# Antibody replacements against UPF0349 protein SLU01_16170

The target is SLU01_16170, a UPF0349 protein from Bacilli. Its site spans helices and neighbouring loops, mixing charged and nonpolar side chains.

Target sequence: MIVVNPIVEFCMSNLANGSQKTLEALEKDPNIDVLEYGCLSYCTKCAEGLYALVNGEVVEADTPEELTERIYQYIEENPLF

Starting antibody Fv: VH: QVQLQESGPGLVKPSETLSLTCTVSGFSVSNYNWHWVRQAPGKGLEWLGVIGSDRDPYYNTPFTSRLTISVDTSKNQFSLKLSSVTAADTAVYYCAREYRRALDHWGQGTLVTVSS VL: EIVLTQSPDFQSVTPKEKVTITCRASQSFYYIRHWYQQKPDQSPKLLIKHLSTLASGIPSRFSGSGSGTDFTLTINSLEAEDAATYYCQQVDDNIVTFGQGTKLEIK

Co-folded model of the target and the binder:
Amino acid sequence: MIVVNPIVEFCMSNLANGSQKTLEALEKDPNIDVLEYGCLSYCTKCAEGLYALVNGEVVEADTPEELTERIYQYIEENPLF
Amino acid sequence: QVQLQESGPGLVKPSETLSLTCTVSGFSVSNYNWHWVRQAPGKGLEWLGVIGSDRDPYYNTPFTSRLTISVDTSKNQFSLKLSSVTAADTAVYYCAREYRRALDHWGQGTLVTVSS
Amino acid sequence: EIVLTQSPDFQSVTPKEKVTITCRASQSFYYIRHWYQQKPDQSPKLLIKHLSTLASGIPSRFSGSGSGTDFTLTINSLEAEDAATYYCQQVDDNIVTFGQGTKLEIK
Repeated sequence: MIVVNPIVEFCMSNLANGSQKTLEALEKDPNIDVLEYGCLSYCTKCAEGLYALVNGEVVEADTPEELTERIYQYIEENPLF
Repeated sequence: QVQLQESGPGLVKPSETLSLTCTVSGFSVSNYNWHWVRQAPGKGLEWLGVIGSDRDPYYNTPFTSRLTISVDTSKNQFSLKLSSVTAADTAVYYCAREYRRALDHWGQGTLVTVSS
Repeated sequence: EIVLTQSPDFQSVTPKEKVTITCRASQSFYYIRHWYQQKPDQSPKLLIKHLSTLASGIPSRFSGSGSGTDFTLTINSLEAEDAATYYCQQVDDNIVTFGQGTKLEIK
């Protein structure tokens, strides 16, 4: 039986714009899989604020601390099991 | 189901080293981050430190010179050593599991008294 | 250094009334906020996680909210069993900070 972690995906351009601290905070959580990509085809969102994909769904915020908190809120509200 | 149990001497002499062990059942100690928190009689919670699943420890600033947190995976345990104790270190000591950055499981706590 | 200051330190409350406890961070840089309940002679228990999500088994009379440097715990209709000390918590990277605690007693 395989236990699957939530997957959080970051765009490298968005990391450079400010979401890097969120990536670093999530990497310290052994129960989340963090992935980085080049452009995720969300160029408009990269220009407008911070975001990540959580299991394929966009989560966005204005600051890295808010983004981290919203990612965890999303995970709690949308369990994989 | 996760269960945590603190163990160790309840009485420690001043200047000696306080040593506690948290025994974990229900999950592998290697899969989570683990914390120590203490509470002096009548006082609030004081975070001591954490050891990550990667074995990297992080300590609250006042304790960096005296505190060691370690893991023994063969016994499924993690431990606390606090050197050079004084009466100010008298407290109930709790171990706790971190899940999704919250402390969702706590041990029952063990009182450690520092006295001659 | 981040300091969490709770208000009030202590409150004596009549059953069925609404209680609000406020936690204020000294800096606005933090991502993750939780609340814990500690009943007399017991271990702390996770009450609210990630600002507003109830932990498993927590009654719906509890709620959490916040913005900026402030976050609050609300008990809508206080029950006698809610007599306890409540702690806010903030997590910054690897470092955990607790508030000083708020003790609630029942009149």

All structures and binding outcomes here are computer predictions, not measurements. Residues are numbered sequentially along each chain.

## Tyrosine in place of heavy-chain Arg100

Problem: Is there any binding benefit from this CDR-H3 replacement?

Solution: Yes, tyrosine brings a predicted benefit and is carried forward. It retains arginine's contacts with target Pro6, Tyr72 and Ile75 and adds target Asn31 and Ile32. An aromatic ring probably fills this largely nonpolar patch better, though several light-chain contacts also shift.

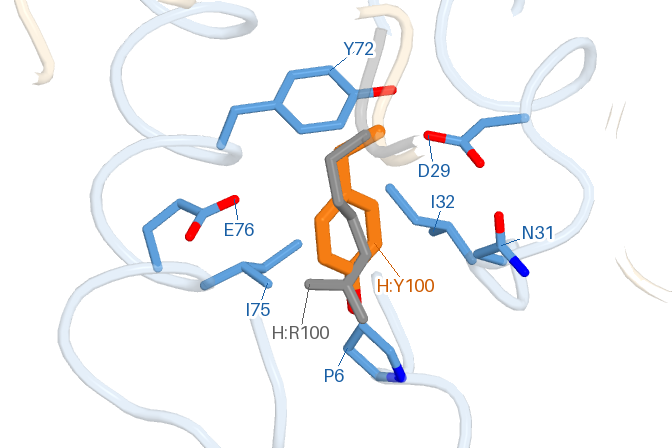
Tyrosine (orange) in place of heavy-chain Arg100 (gray), with target residues including Pro6, Ile32, Tyr72 and Ile75 (blue). Only one of the repeated predictions is pictured each time, with dashes for its possible hydrogen bonds; the discussion ignores those that don't recur across predictions.

## Glutamine in place of light-chain Ile32

Problem: Does this CDR-L1 replacement undermine the best design so far?

Solution: No, glutamine keeps pace in predicted binding. It touches target Tyr72 where isoleucine touches target Thr68, apparently an even trade. Isoleucine stays.

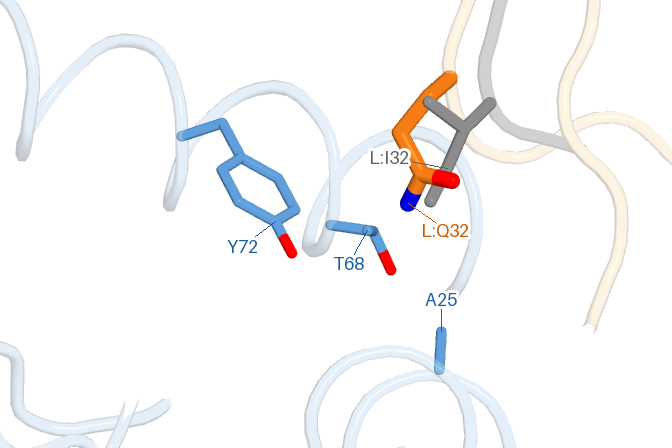
Glutamine in place of light-chain Ile32, with target Ala25, Thr68 and Tyr72.

## Isoleucine in place of light-chain Tyr30

Problem: In what direction, if any, does this CDR-L1 replacement move binding?

Solution: Upward, by prediction, so isoleucine is kept. Tyrosine lies against target Lys21, Pro64 and Glu65, whereas isoleucine only grazes Glu65. Light-chain Tyr31 takes over the other two contacts, suggesting that a smaller neighbour lets the loop settle better.

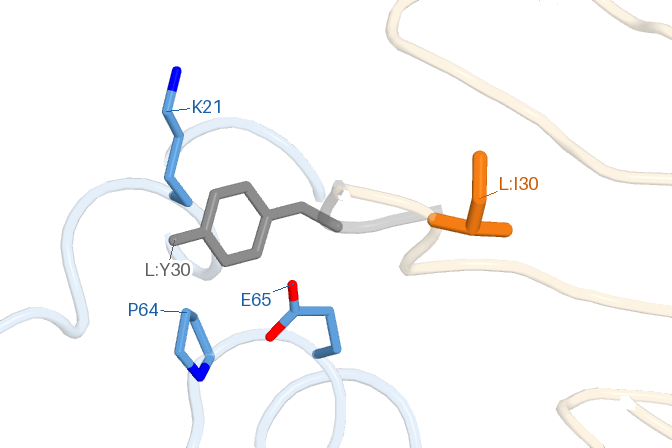
Isoleucine in place of light-chain Tyr30, with target Lys21, Pro64 and Glu65.

## Glutamine in place of heavy-chain Tyr100

Problem: Where does this CDR-H3 mutant stand relative to the best design so far?

Solution: Glutamine falls far behind in predicted binding, and tyrosine stays. The mutant cannot be placed reliably on the target, so its contacts are unknown. A flexible, polar amide presumably cannot reproduce the ring's packing around target Pro6, Ile32, Tyr72 and Ile75.

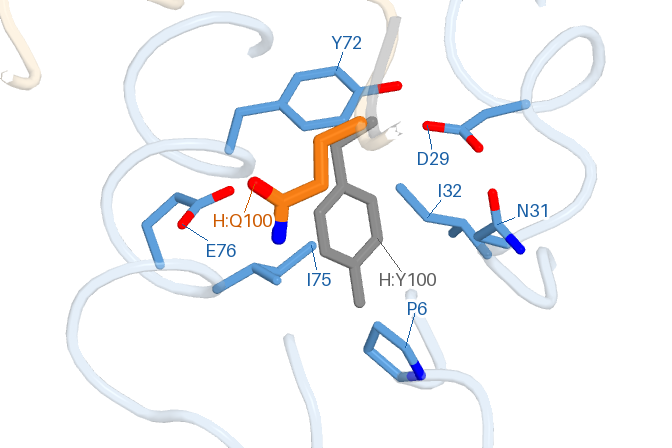
Glutamine in place of heavy-chain Tyr100, overlaid on the earlier design's pose, with target Pro6, Ile32, Tyr72 and Ile75.

## Leucine in place of light-chain Ile32

Problem: Does binding gain anything from this CDR-L1 replacement?

Solution: Leucine brings no predicted benefit or harm, so isoleucine remains. Leucine rests against target Thr68 and Tyr72, while isoleucine here only brushes Thr68. Light-chain Tyr31 loses target Pro64, which may offset the added packing.

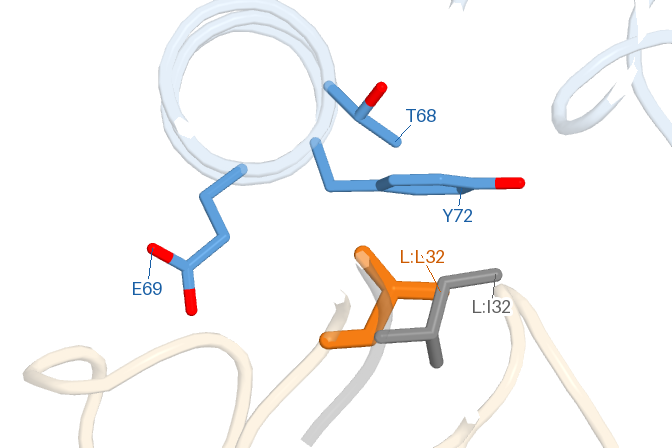
Leucine in place of light-chain Ile32, with target Thr68, Glu69 and Tyr72.

## Phenylalanine in place of light-chain Asp93

Problem: Does this CDR-L3 replacement undercut what already works?

Solution: Yes, phenylalanine undermines predicted binding. Aspartate packs against target Lys28 and forms a salt bridge with it, while the uncharged ring meets target Glu24 instead. Losing the charge pair is the likely cost, and aspartate stays.

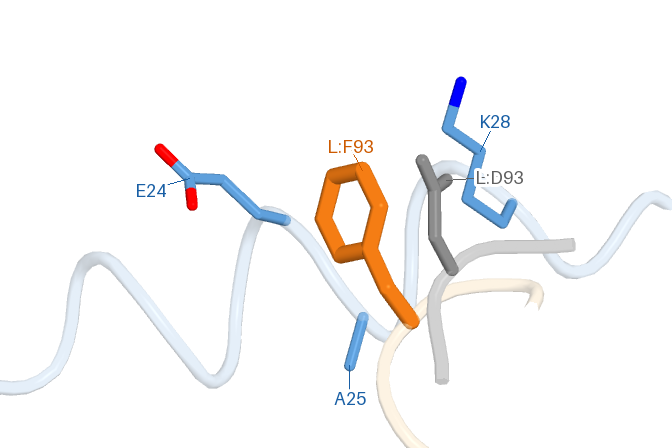
Phenylalanine in place of light-chain Asp93, with target Glu24, Ala25 and Lys28.

## Threonine in place of heavy-chain Ser53

Problem: Which way, if any, does this CDR-H2 replacement shift binding?

Solution: With threonine, modelled binding stays put. Its extra methyl group turns a glancing touch on target Pro30 into fuller contact, apparently too little to matter. Serine is retained.

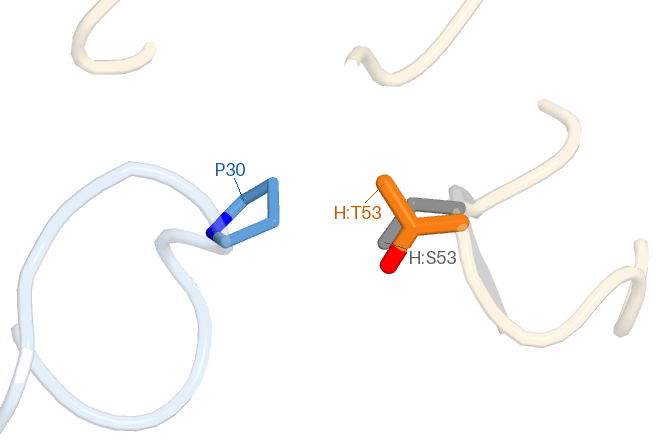
Threonine in place of heavy-chain Ser53, with target Pro30.

## Phenylalanine in place of light-chain His50

Problem: How does this CDR-L2 mutant compare with the best design so far?

Solution: Phenylalanine trails in predicted binding, so histidine stays. Both rings contact target Tyr72, and a backbone hydrogen bond to target Gln73 persists. Phenylalanine adds packing against target Gln73 and Glu76, but light-chain Tyr31 and Leu51 lose target Pro64 and Glu69, respectively. The larger, nonpolar ring may disturb the surrounding fit.

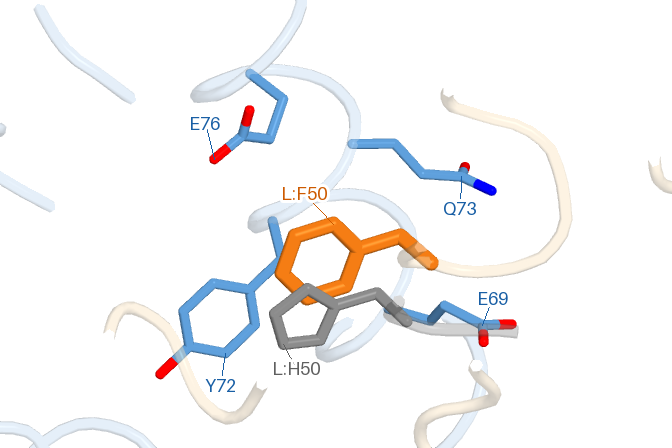
Phenylalanine in place of light-chain His50, with target Glu69, Tyr72, Gln73 and Glu76.

## Glycine in place of light-chain Tyr31

Problem: Is any binding benefit expected from this CDR-L1 replacement?

Solution: Yes, glycine gives a predicted benefit and is carried forward. Tyrosine covers target Lys21, Pro64, Glu65 and Thr68, while glycine merely skims Glu65 and Glu69. However, light-chain Ile30 now packs against target Lys21, Ala25 and Glu65. Removing the ring, or freeing the backbone, plausibly lets that isoleucine move in.

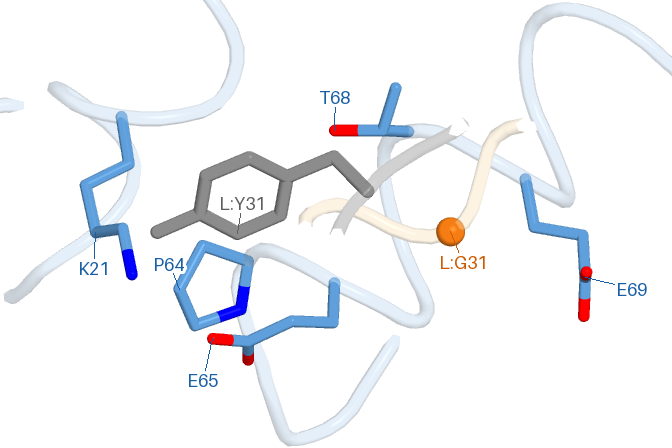
Glycine in place of light-chain Tyr31, with target Lys21, Pro64, Glu65, Thr68 and Glu69.

## Aspartate in place of heavy-chain Asn31

Problem: Does this CDR-H1 replacement undermine the best design so far?

Solution: No, aspartate keeps pace in computed binding. Both residues make a backbone hydrogen bond to the target's Asn31, which may explain why the added charge matters little. Asparagine stays.

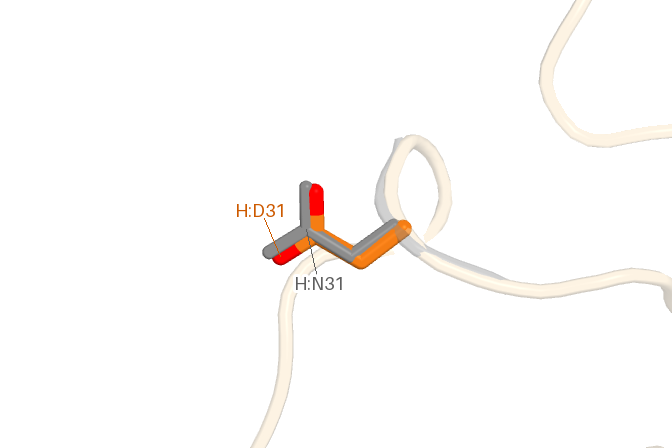
Aspartate in place of heavy-chain Asn31, with no target residue close enough to be drawn.

## Leucine in place of heavy-chain Tyr99

Problem: In what direction, if any, does this CDR-H3 replacement take binding?

Solution: Leucine leaves predicted binding about where it is. Either side chain rests against target Asn31, so this contact seems not to need a ring. Tyrosine is retained.

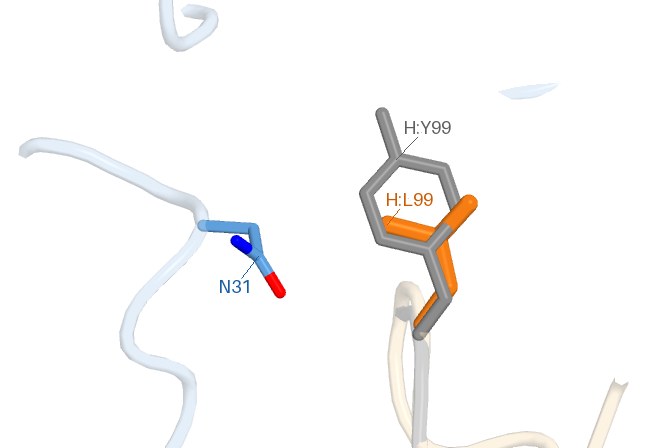
Leucine in place of heavy-chain Tyr99, with target Asn31.

## Tyrosine in place of light-chain Arg33

Problem: Where does this CDR-L1 mutant stand against the best design so far?

Solution: Tyrosine comes in behind on predicted binding. Arginine forms a salt bridge with target Glu69, whereas tyrosine finds no lasting contact, and light-chain Ile30 loses target Glu65. The positive charge probably suits this acidic stretch of helix. Arginine stays.

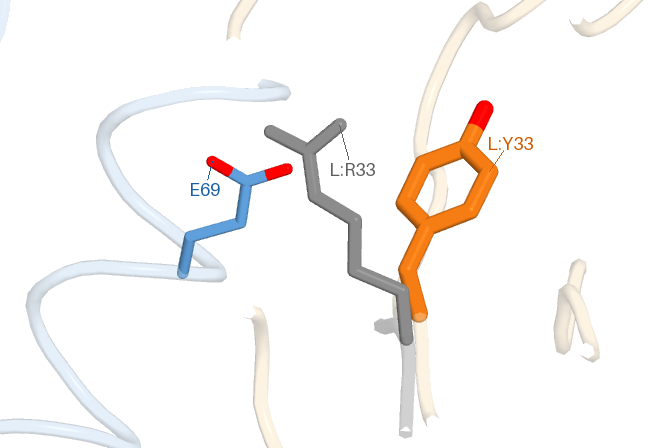
Tyrosine in place of light-chain Arg33, with target Glu69.

## Tyrosine in place of heavy-chain Arg101

Problem: Does this CDR-H3 replacement offer any binding benefit?

Solution: None. Tyrosine is a predicted liability, so arginine remains. Contact with target Tyr72 survives, and new hydrogen bonds link the tyrosine to target Ala25's backbone and heavy-chain Tyr58 to target Lys28. Yet contact with acidic target Asp29 disappears, and light-chain Ile30 loses target Glu65 and Thr68. These losses seem to outweigh the gains.

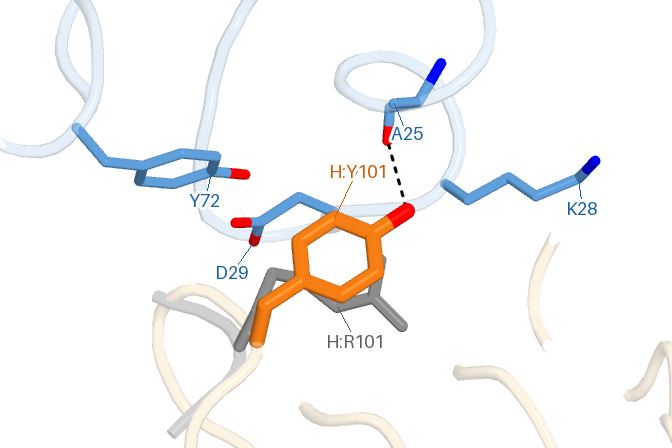
Tyrosine in place of heavy-chain Arg101, with target Ala25, Lys28, Asp29 and Tyr72.

## Phenylalanine in place of light-chain His50, alongside light-chain Gly31

Problem: With CDR-L1 now changed, does this replacement undermine the best design so far?

Solution: Yes, phenylalanine again weakens predicted binding, and histidine stays. It preserves the contact with target Tyr72 and the backbone hydrogen bond, but trades packing against target Glu76 for Gln73. Despite new hydrogen bonds elsewhere, light-chain Ile30 loses target Lys21 and Ala25. In both settings, the ring appears to unsettle CDR-L1 packing.

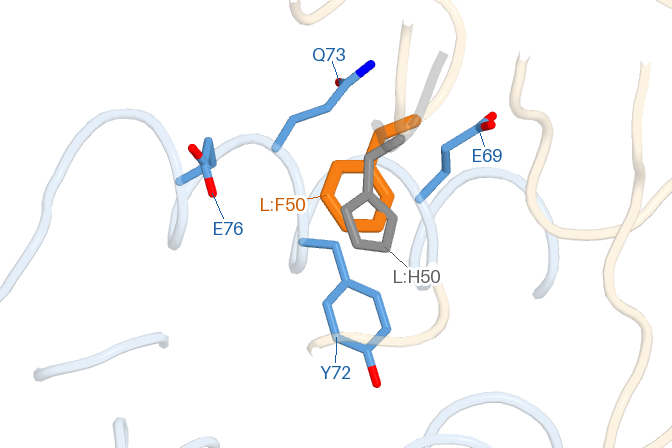
Phenylalanine in place of light-chain His50, with target Glu69, Tyr72, Gln73 and Glu76.

## Asparagine in place of heavy-chain Arg101

Problem: Which way, if any, does this CDR-H3 replacement move binding?

Solution: Asparagine moves predicted binding downward, so arginine stays. The shorter, neutral side chain reaches target Tyr72 but not Asp29. The light chain gains contacts with target Glu69, but its Ile30 loses packing and its Asp92 nears the like-charged target Glu65. As with tyrosine, losing a long, positive side chain beside Asp29 may be responsible.

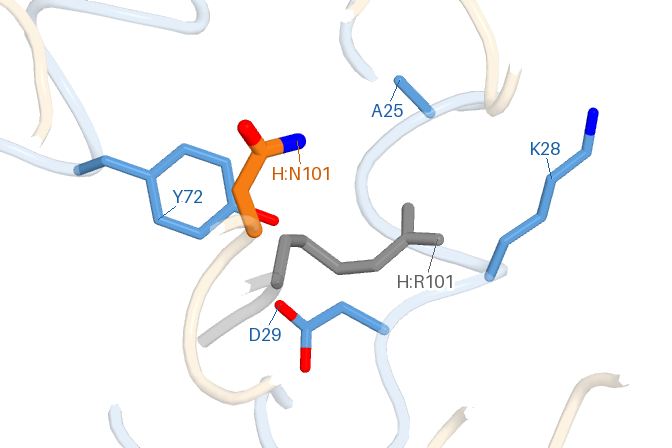
Asparagine in place of heavy-chain Arg101, with target Ala25, Lys28, Asp29 and Tyr72.

## What does this target want from a binder?

The best design overall combines heavy-chain Tyr100 with light-chain Ile30 and Gly31, and its predicted binding is far better than the starting design's.

Final sequence: VH: QVQLQESGPGLVKPSETLSLTCTVSGFSVSNYNWHWVRQAPGKGLEWLGVIGSDRDPYYNTPFTSRLTISVDTSKNQFSLKLSSVTAADTAVYYCAREYYRALDHWGQGTLVTVSS VL: EIVLTQSPDFQSVTPKEKVTITCRASQSFIGIRHWYQQKPDQSPKLLIKHLSTLASGIPSRFSGSGSGTDFTLTINSLEAEDAATYYCQQVDDNIVTFGQGTKLEIK

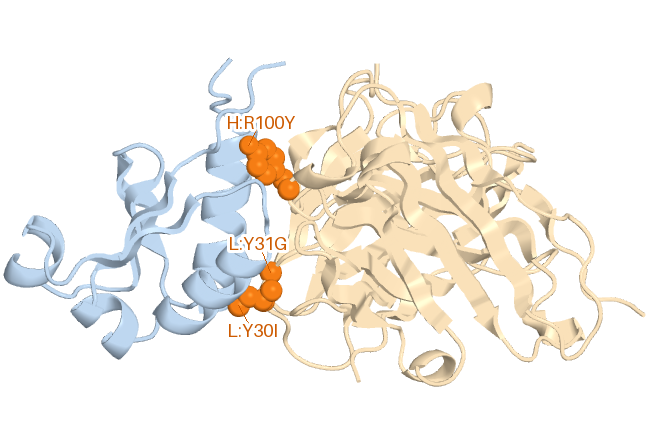
The final complex, with the target pale blue, the binder pale orange and side chains that differ from the start as orange spheres.

The predictions favor tyrosine at heavy-chain position 100, against target Pro6, Ile32, Tyr72 and Ile75. On the light chain they favor a compact, nonpolar isoleucine at position 30, glycine beside it, and histidine at position 50 against target Tyr72.

They also favor complementary charges: light-chain Asp93 with target Lys28, light-chain Arg33 with target Glu69, and heavy-chain Arg101 near target Asp29. Light-chain position 32 and heavy-chain positions 31, 53 and 99 tolerate the replacements tried.

The predictions argue against glutamine at heavy-chain position 100, neutral replacements for those charged residues, tyrosines at light-chain positions 30 and 31, and phenylalanine at light-chain position 50. A side chain's own contacts are best weighed together with what its neighbours gain or lose.